User: The target is a TonB family protein from Sphingomonas, possibly just one domain: MWWALLLLTQAQVEERPRVTVALADGGTLSFVPVTAGDEDYPPAAKRVDAEGVSDLELTIETDGTVSACRLYATSGNPDLDRKSCELYRERAAFRVSGRTRPVVVRAPVKWVLQE
The starting design is a 94-residue minibinder: DEEEELLELIEKAFENLKASVLAAYPGAEIEEAEDEKEYGGKKYPMLILYDPETDNEYILSAEPSDDPSLGKVKVTYSAGENGEIAPLIVFYNN

Here is the predicted structure of the unmutated complex.
Amino acid sequence: MWWALLLLTQAQVEERPRVTVALADGGTLSFVPVTAGDEDYPPAAKRVDAEGVSDLELTIETDGTVSACRLYATSGNPDLDRKSCELYRERAAFRVSGRTRPVVVRAPVKWVLQE
Amino acid sequence: DEEEELLELIEKAFENLKASVLAAYPGAEIEEAEDEKEYGGKKYPMLILYDPETDNEYILSAEPSDDPSLGKVKVTYSAGENGEIAPLIVFYNN
Repeated sequence: MWWALLLLTQAQVEERPRVTVALADGGTLSFVPVTAGDEDYPPAAKRVDAEGVSDLELTIETDGTVSACRLYATSGNPDLDRKSCELYRERAAFRVSGRTRPVVVRAPVKWVLQE
Repeated sequence: DEEEELLELIEKAFENLKASVLAAYPGAEIEEAEDEKEYGGKKYPMLILYDPETDNEYILSAEPSDDPSLGKVKVTYSAGENGEIAPLIVFYNN
């Protein structure tokens, strides 16, 4: 049955293993390492051949939500910067345990055009 | 003293990261291991792992923070060239 295969495919989509980091001021941060492919390159940025590094500063709340995504350094292109934040908000699946204060991390995202 | 306390914090942070990554990638092989990696004239822990299941290198390191307002120790988890896995840098404040 093809819909059963679709369900198995969705269940078989392997998420990358979760990585956990113990925080020096208490608790843990765990996350799924973020990946991106060519499909994630913003079309407007691709049309102008924009490249660069979006160096993000993320504030992660104890419920795992990203409450702030600031630019520690811009890539030079607002579409790349916005997409970088979106990738982390959508894909990192942050979990914070054993603390009451938010966690701040940096996440540099390098954008390079293929060919 | 303060330098010894910082080195102990760096080692603790690195060992916690290392343990988590090795548990996540049990088939990973050590390509390069340094008890201390020279960096700015000082040695800090670093490890490079290769995981044949993902065909990727993972780079783990811990060092003094480059932004004291974020924390005392910077721990970096990143993956190999061409960025299939985006790096994450975590700051420890203790």
How does it sit?

Reply: The structures here are computed, so every effect on binding is a prediction, not a measurement. The binder's seventh strand runs along a target strand, with Ile89 hydrogen bonded to the backbone of target Arg106. Binder Leu88 rests against target Phe31, Tyr88 and Val105, while binder Tyr77, on the sixth strand, covers target Val19, Phe31 and Pro33. From the first helix, binder Ser20 hydrogen bonds to the backbone of target Thr20.

User: Each trial mutates the binder's parent sequence, the best so far. Does Ile89→Glu strengthen its hold on the target?

Reply: Yes, it strengthens predicted binding, and this becomes the parent sequence. Glu89 keeps the backbone bond and the contacts with target Arg106 and Pro108. Its negative charge plausibly suits the arginine, although this comparison shows no salt bridge between them. Binder Glu84 also gains a backbone bond with target Ala36.

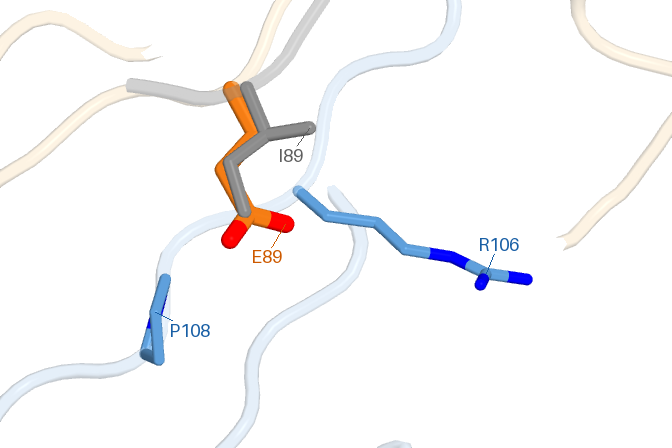
Ile89→Glu beside target Arg106 and Pro108, with the old side chain gray, the new one orange and target residues blue. Here and below, any dashes link polar atoms that lie close in one sampled model; the discussion ignores those that don't recur across predictions.

User: Is Ala24→Glu better, worse or the same for binding?

Reply: Much worse, in the prediction. Binder Ala24, in the first helix, only grazes target Pro17 and Arg18. Glu24 lies against Arg18 without forming a salt bridge, and contacts with target Val34 and Val104 disappear elsewhere. The larger, charged side chain may fit poorly here.

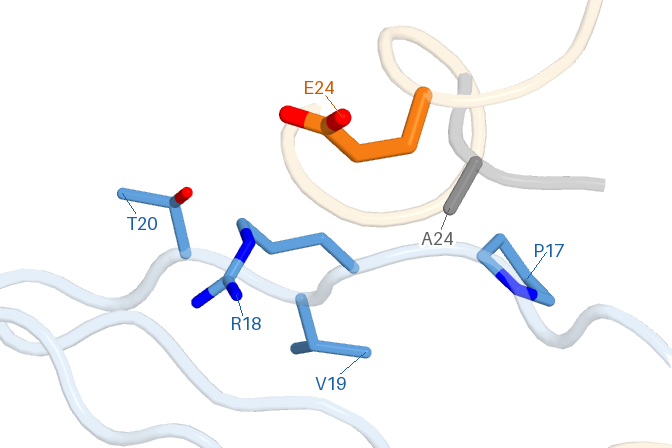
Ala24→Glu near target Pro17, Arg18, Val19 and Thr20.

User: True or false: Glu84→Ile + Asn93→Gly binds less tightly than the parent sequence.

Reply: False; it is predicted to bind more tightly, and both mutations carry forward. Loop position 84 trades its backbone bond with target Ala36 for packing against Ala36, Gly37 and Trp111, a surface suited to a nonpolar side chain. Binder Ile85 gains a backbone bond with target Lys110, while Gly93 gives up most of the asparagine's contact with target Ala24. Neither mutation can be credited alone.

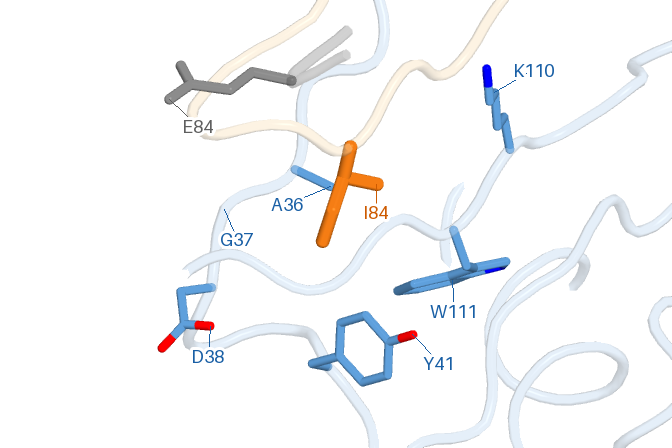
Glu84→Ile near target Ala36, Gly37 and Trp111, with the old binder laid onto the new pose.

User: Does Ala79→Leu + Asn94→Gln strengthen binding?

Reply: No, predicted binding stays roughly where it was, so neither is kept. Both original residues only brush the target. Leu79, on the sixth strand, reaches target Thr35, and terminal Gln94 meets target Ala24 and Asp25, hydrogen bonding to the former's backbone. These additions bring no evident benefit.

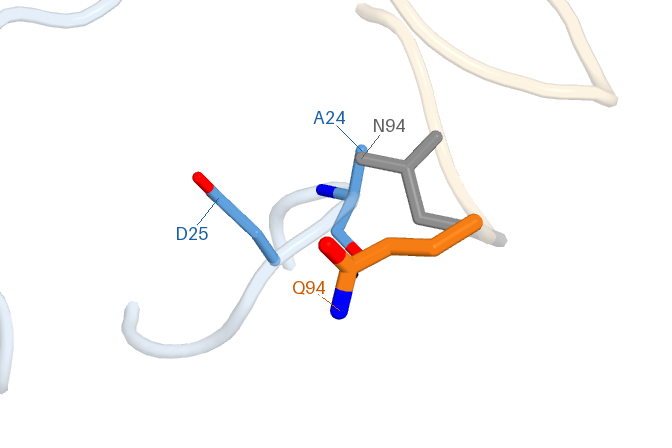
Asn94→Gln beside target Ala24 and Asp25.

User: How does Ser20→Ala + Ala86→Lys + Glu89→Gln compare with the parent sequence?

Reply: It is predicted to be far worse. Ala20 lacks the hydroxyl that bonded to target Thr20, and neutral Gln89 loses a salt bridge that the parent's Glu89 makes with target Arg106 in this comparison. Loop residue Lys86 extends its contact from target Val34 to Thr35 and Ala36. The pose shifts, and binder Ile84 leaves target Trp111. Any of the mutations could contribute.

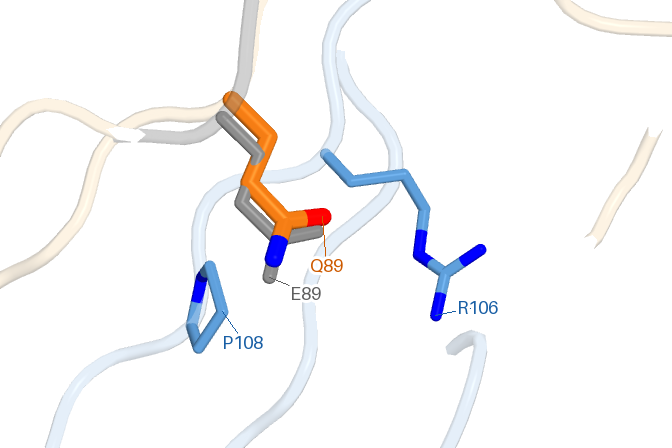
Glu89→Gln beside target Arg106 and Pro108.

User: True or false: Glu89→Leu + Phe91→His + Gly93→Met binds less tightly.

Reply: True, predicted binding is far weaker, with no reliable placement of the binder. Leu89 cannot make the salt bridge to target Arg106, His91 puts a more polar ring where phenylalanine lay against that arginine, and Met93 adds bulk near target Ala24. Their separate effects are unknown.

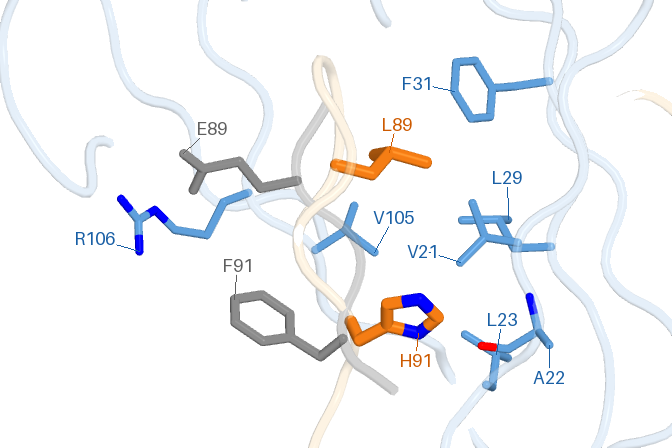
Glu89→Leu + Phe91→His with target residues including Val21, Leu23, Val105 and Arg106.

User: Does Ile84→Lys + Leu88→Gln + Gly93→Phe improve the hold?

Reply: No, predicted binding gets much weaker, and the binder's position becomes uncertain. In the parent sequence, Ile84 meets target Trp111, and Leu88 nestles among target Phe31, Tyr88, Phe94 and Val105. Polar replacements plausibly suit these hydrophobic surfaces badly, though the bulky Phe93 could also matter.

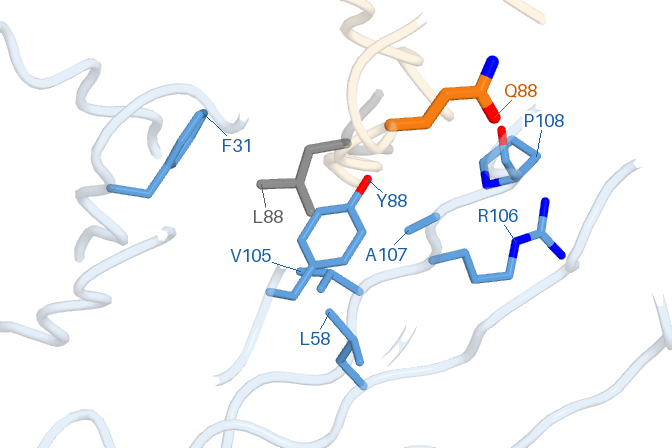
Leu88→Gln near target Phe31, Tyr88 and Val105, with the variant laid onto the earlier design's pose.

User: Is Ile85→Ala better, worse or the same?

Reply: The same, near enough, in predicted binding, so Ile85 stays. This loop residue bonds to target Lys110 through its backbone, which alanine does too. The larger side chain appears dispensable.

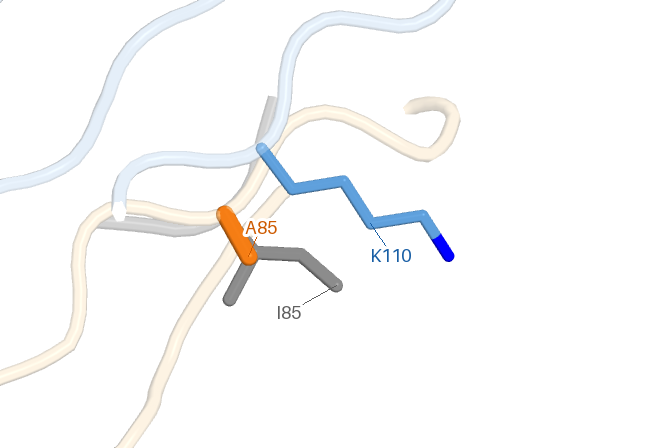
Ile85→Ala beside target Lys110.

User: True or false: Glu89→Arg binds less tightly than the parent sequence.

Reply: True, it is expected to bind much less tightly. Arg89 retains the backbone bond and packing at target Arg106 and Pro108, but the salt bridge goes, as does binder Phe91's backbone bond with target Ala24. Placing like charges together is a likely cause, consistent with glutamate's earlier advantage over isoleucine.

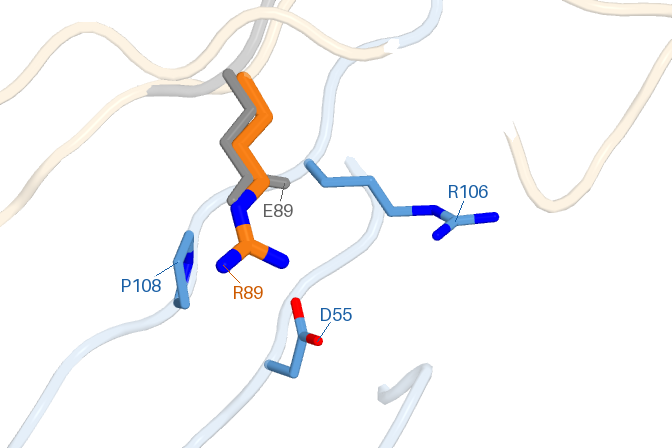
Glu89→Arg near target Asp55, Arg106 and Pro108.

User: Does Ala24→Asp strengthen binding?

Reply: No, modelled binding weakens sharply. Like glutamate, aspartate turns a glancing contact into packing against target Arg18 without a salt bridge. The contacts don't explain the size of the drop, but both results suggest this helix position prefers something small and uncharged.

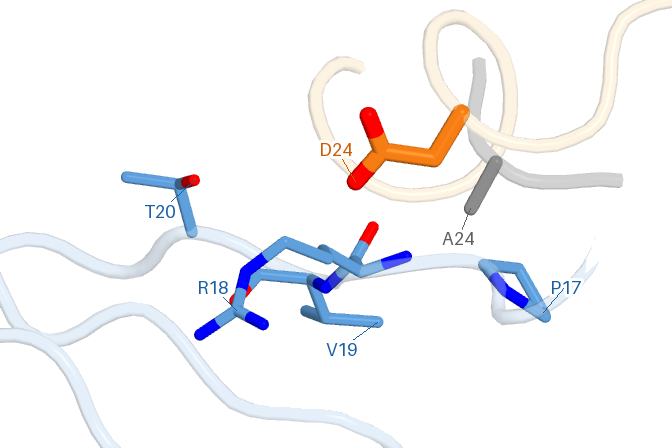
Ala24→Asp near target Pro17, Arg18, Val19 and Thr20.

User: Where does Glu81→Leu + Glu89→Pro + Gly93→Leu stand against the parent sequence?

Reply: Far worse in the prediction, which yields no trustworthy arrangement of the complex. Binder loop positions 81 and 93 had only faint contacts, near target Ala36 and Ala24 respectively. Proline lacks both the charge and the backbone NH of Glu89, so it could disrupt pairing with target Arg106, but its effect is not isolated.

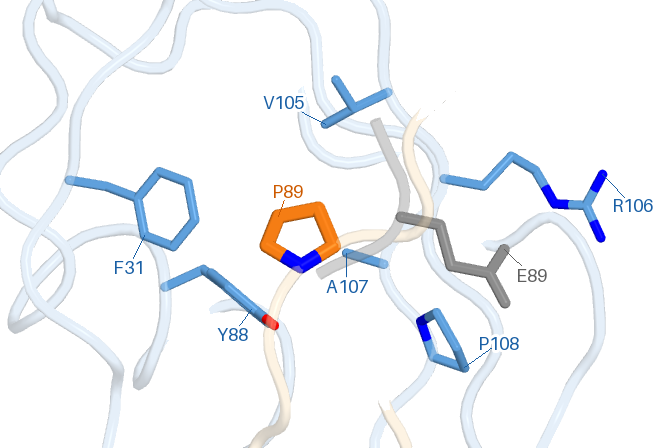
Glu89→Pro with target residues including Val105, Arg106, Ala107 and Pro108.

User: True or false: Tyr25→Phe binds less tightly.

Reply: False; predicted binding is roughly equal, and Tyr25 stays. Either ring in this binder loop rests against target Pro17 and Pro33, suggesting that the hydroxyl adds little.

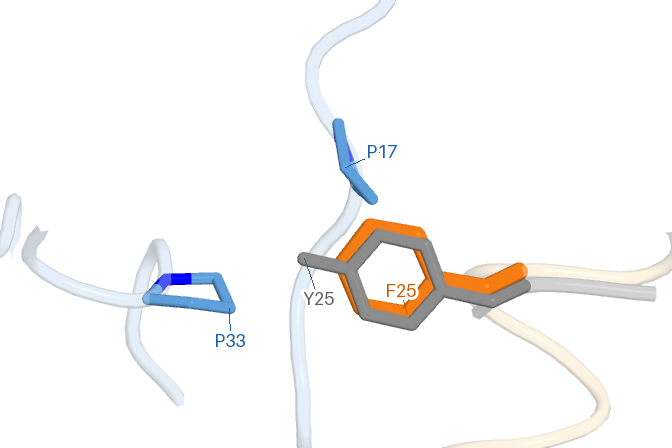
Tyr25→Phe beside target Pro17 and Pro33.

User: Does Gly71→Tyr + Gly83→Thr + Glu89→Gln tighten the hold?

Reply: No, predicted binding gets far weaker, and the binder cannot be placed with confidence. Its loop glycines lay lightly against the target, Gly71 by Ala24 and Gly83 by Lys110, Val112 and Gln114. Larger residues might crowd or strain those loops, while Gln89 again removes the charge facing target Arg106.

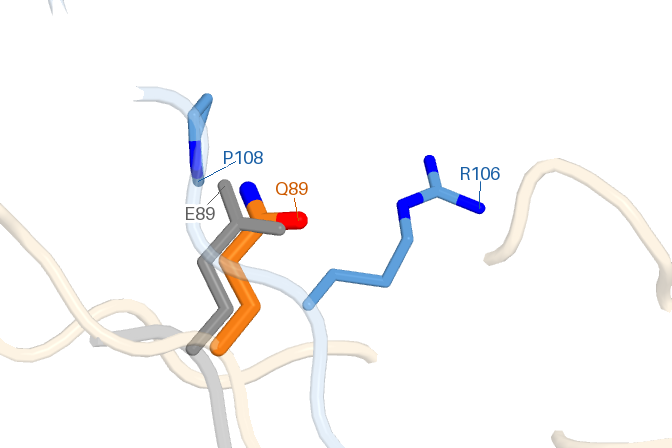
Glu89→Gln beside target Arg106 and Pro108.

User: Is Tyr77→Phe + Ala79→Met + Glu81→Lys better, worse or the same?

Reply: Better in predicted binding, making this the new parent sequence. Phe77 keeps tyrosine's contacts with target Phe31 and Pro33 and adds Val19. Met79 reaches target Pro33 and Thr35, where alanine only skimmed Val34, and Lys81 has no consistent target contact. Fuller nonpolar coverage may help, but the gain belongs to the whole set, and Leu79 earlier reached Thr35 in a variant that gained nothing.

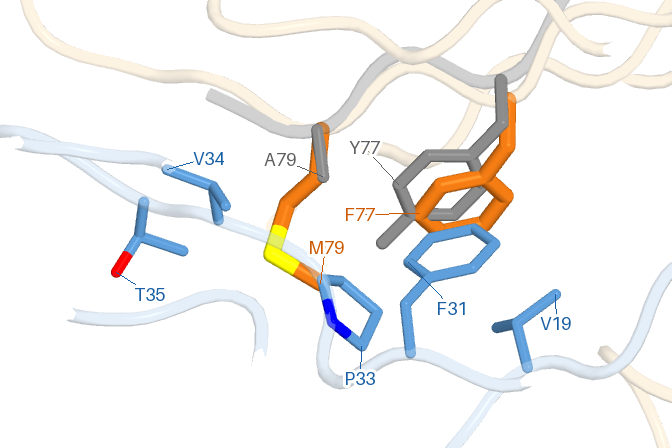
Tyr77→Phe + Ala79→Met near target Val19, Phe31, Pro33 and Thr35.

User: True or false: Asn82→Gly + Ile85→Ala + Phe91→Tyr binds less tightly.

Reply: False; computed binding is about equal, so the parent sequence stands. Loop position 82 still just brushes target Gln114. Ala85 loses side-chain contact with target Lys110 but keeps the backbone bond. Tyr91 preserves phenylalanine's packing against target Arg106 and its backbone bond with target Ala24.

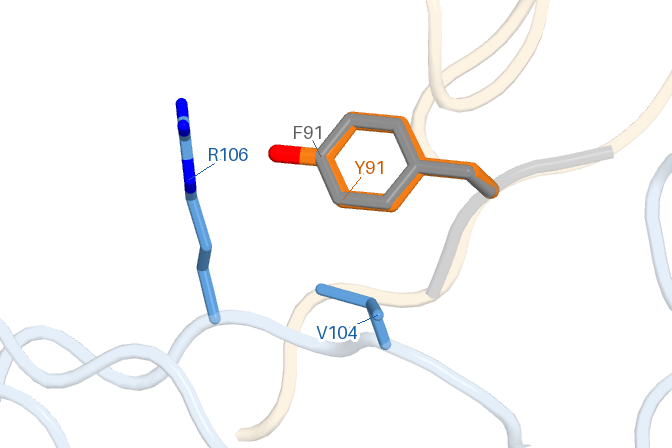
Phe91→Tyr beside target Val104 and Arg106.

User: Does Glu34→Asp + Phe91→Tyr + Tyr92→Gln strengthen binding?

Reply: No, predicted binding hardly moves, and none is kept. Binder loop position 34 makes no lasting target contact, and Tyr91 again behaves like phenylalanine. Next along the strand, Gln92 keeps tyrosine's contact with target Ala22 and adds a hydrogen bond to its backbone, while binder Ser20 loses packing against target Thr20.

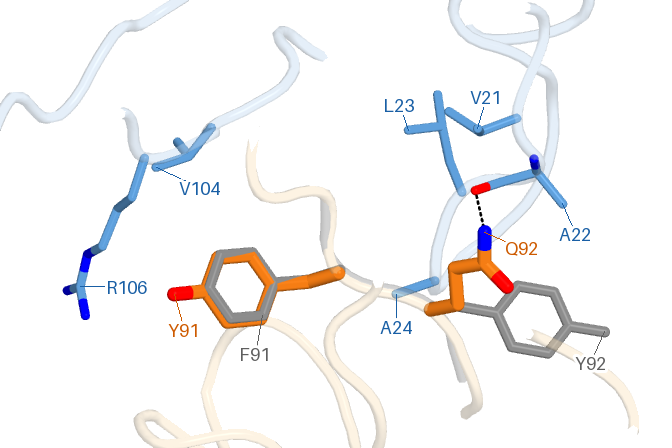
Phe91→Tyr + Tyr92→Gln near target Ala22, Ala24 and Arg106.

User: Which design is best overall?

Reply: The one carrying Tyr77→Phe + Ala79→Met + Glu81→Lys + Glu84→Ile + Ile89→Glu + Asn93→Gly: DEEEELLELIEKAFENLKASVLAAYPGAEIEEAEDEKEYGGKKYPMLILYDPETDNEYILSAEPSDDPSLGKVKVTFSMGKNGIIAPLEVFYGN
It is predicted to bind far better than the starting design, with a confidently modelled interface.

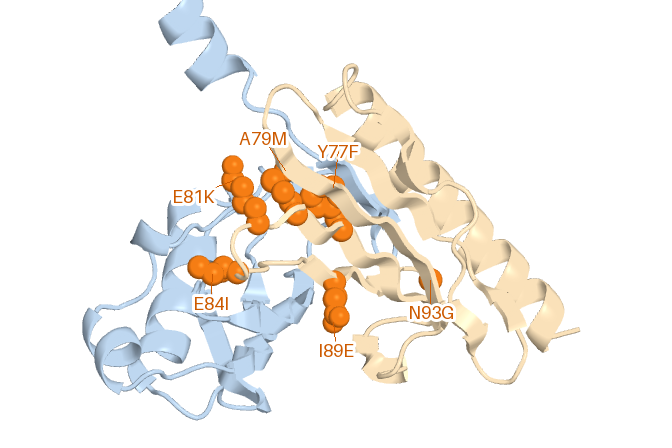
The whole final complex, with the target pale blue, the binder pale orange and side chains that differ from the start as orange spheres.

User: What does this target want from a binder?

Reply: The predictions favor backbone pairing from binder positions 83, 85, 89 and 91 to target Val112, Lys110, Arg106 and Ala24, supported by hydrophobic side chains. In the binder, that means Leu88 in the aromatic cluster, Ile84 against target Trp111, and Phe77 and Met79 around target Pro33, although these were only varied alongside other mutations.

The clearest preference is for glutamate at binder position 89, near target Arg106, even though the final model gives that salt bridge to binder Asp67. Binder positions 25 and 91 accept phenylalanine or tyrosine, and 85 tolerates alanine. The predictions argue against arginine at binder position 89 and acidic residues at 24 and, less certainly, against polar residues at 84 and 88 or bulky ones at 93.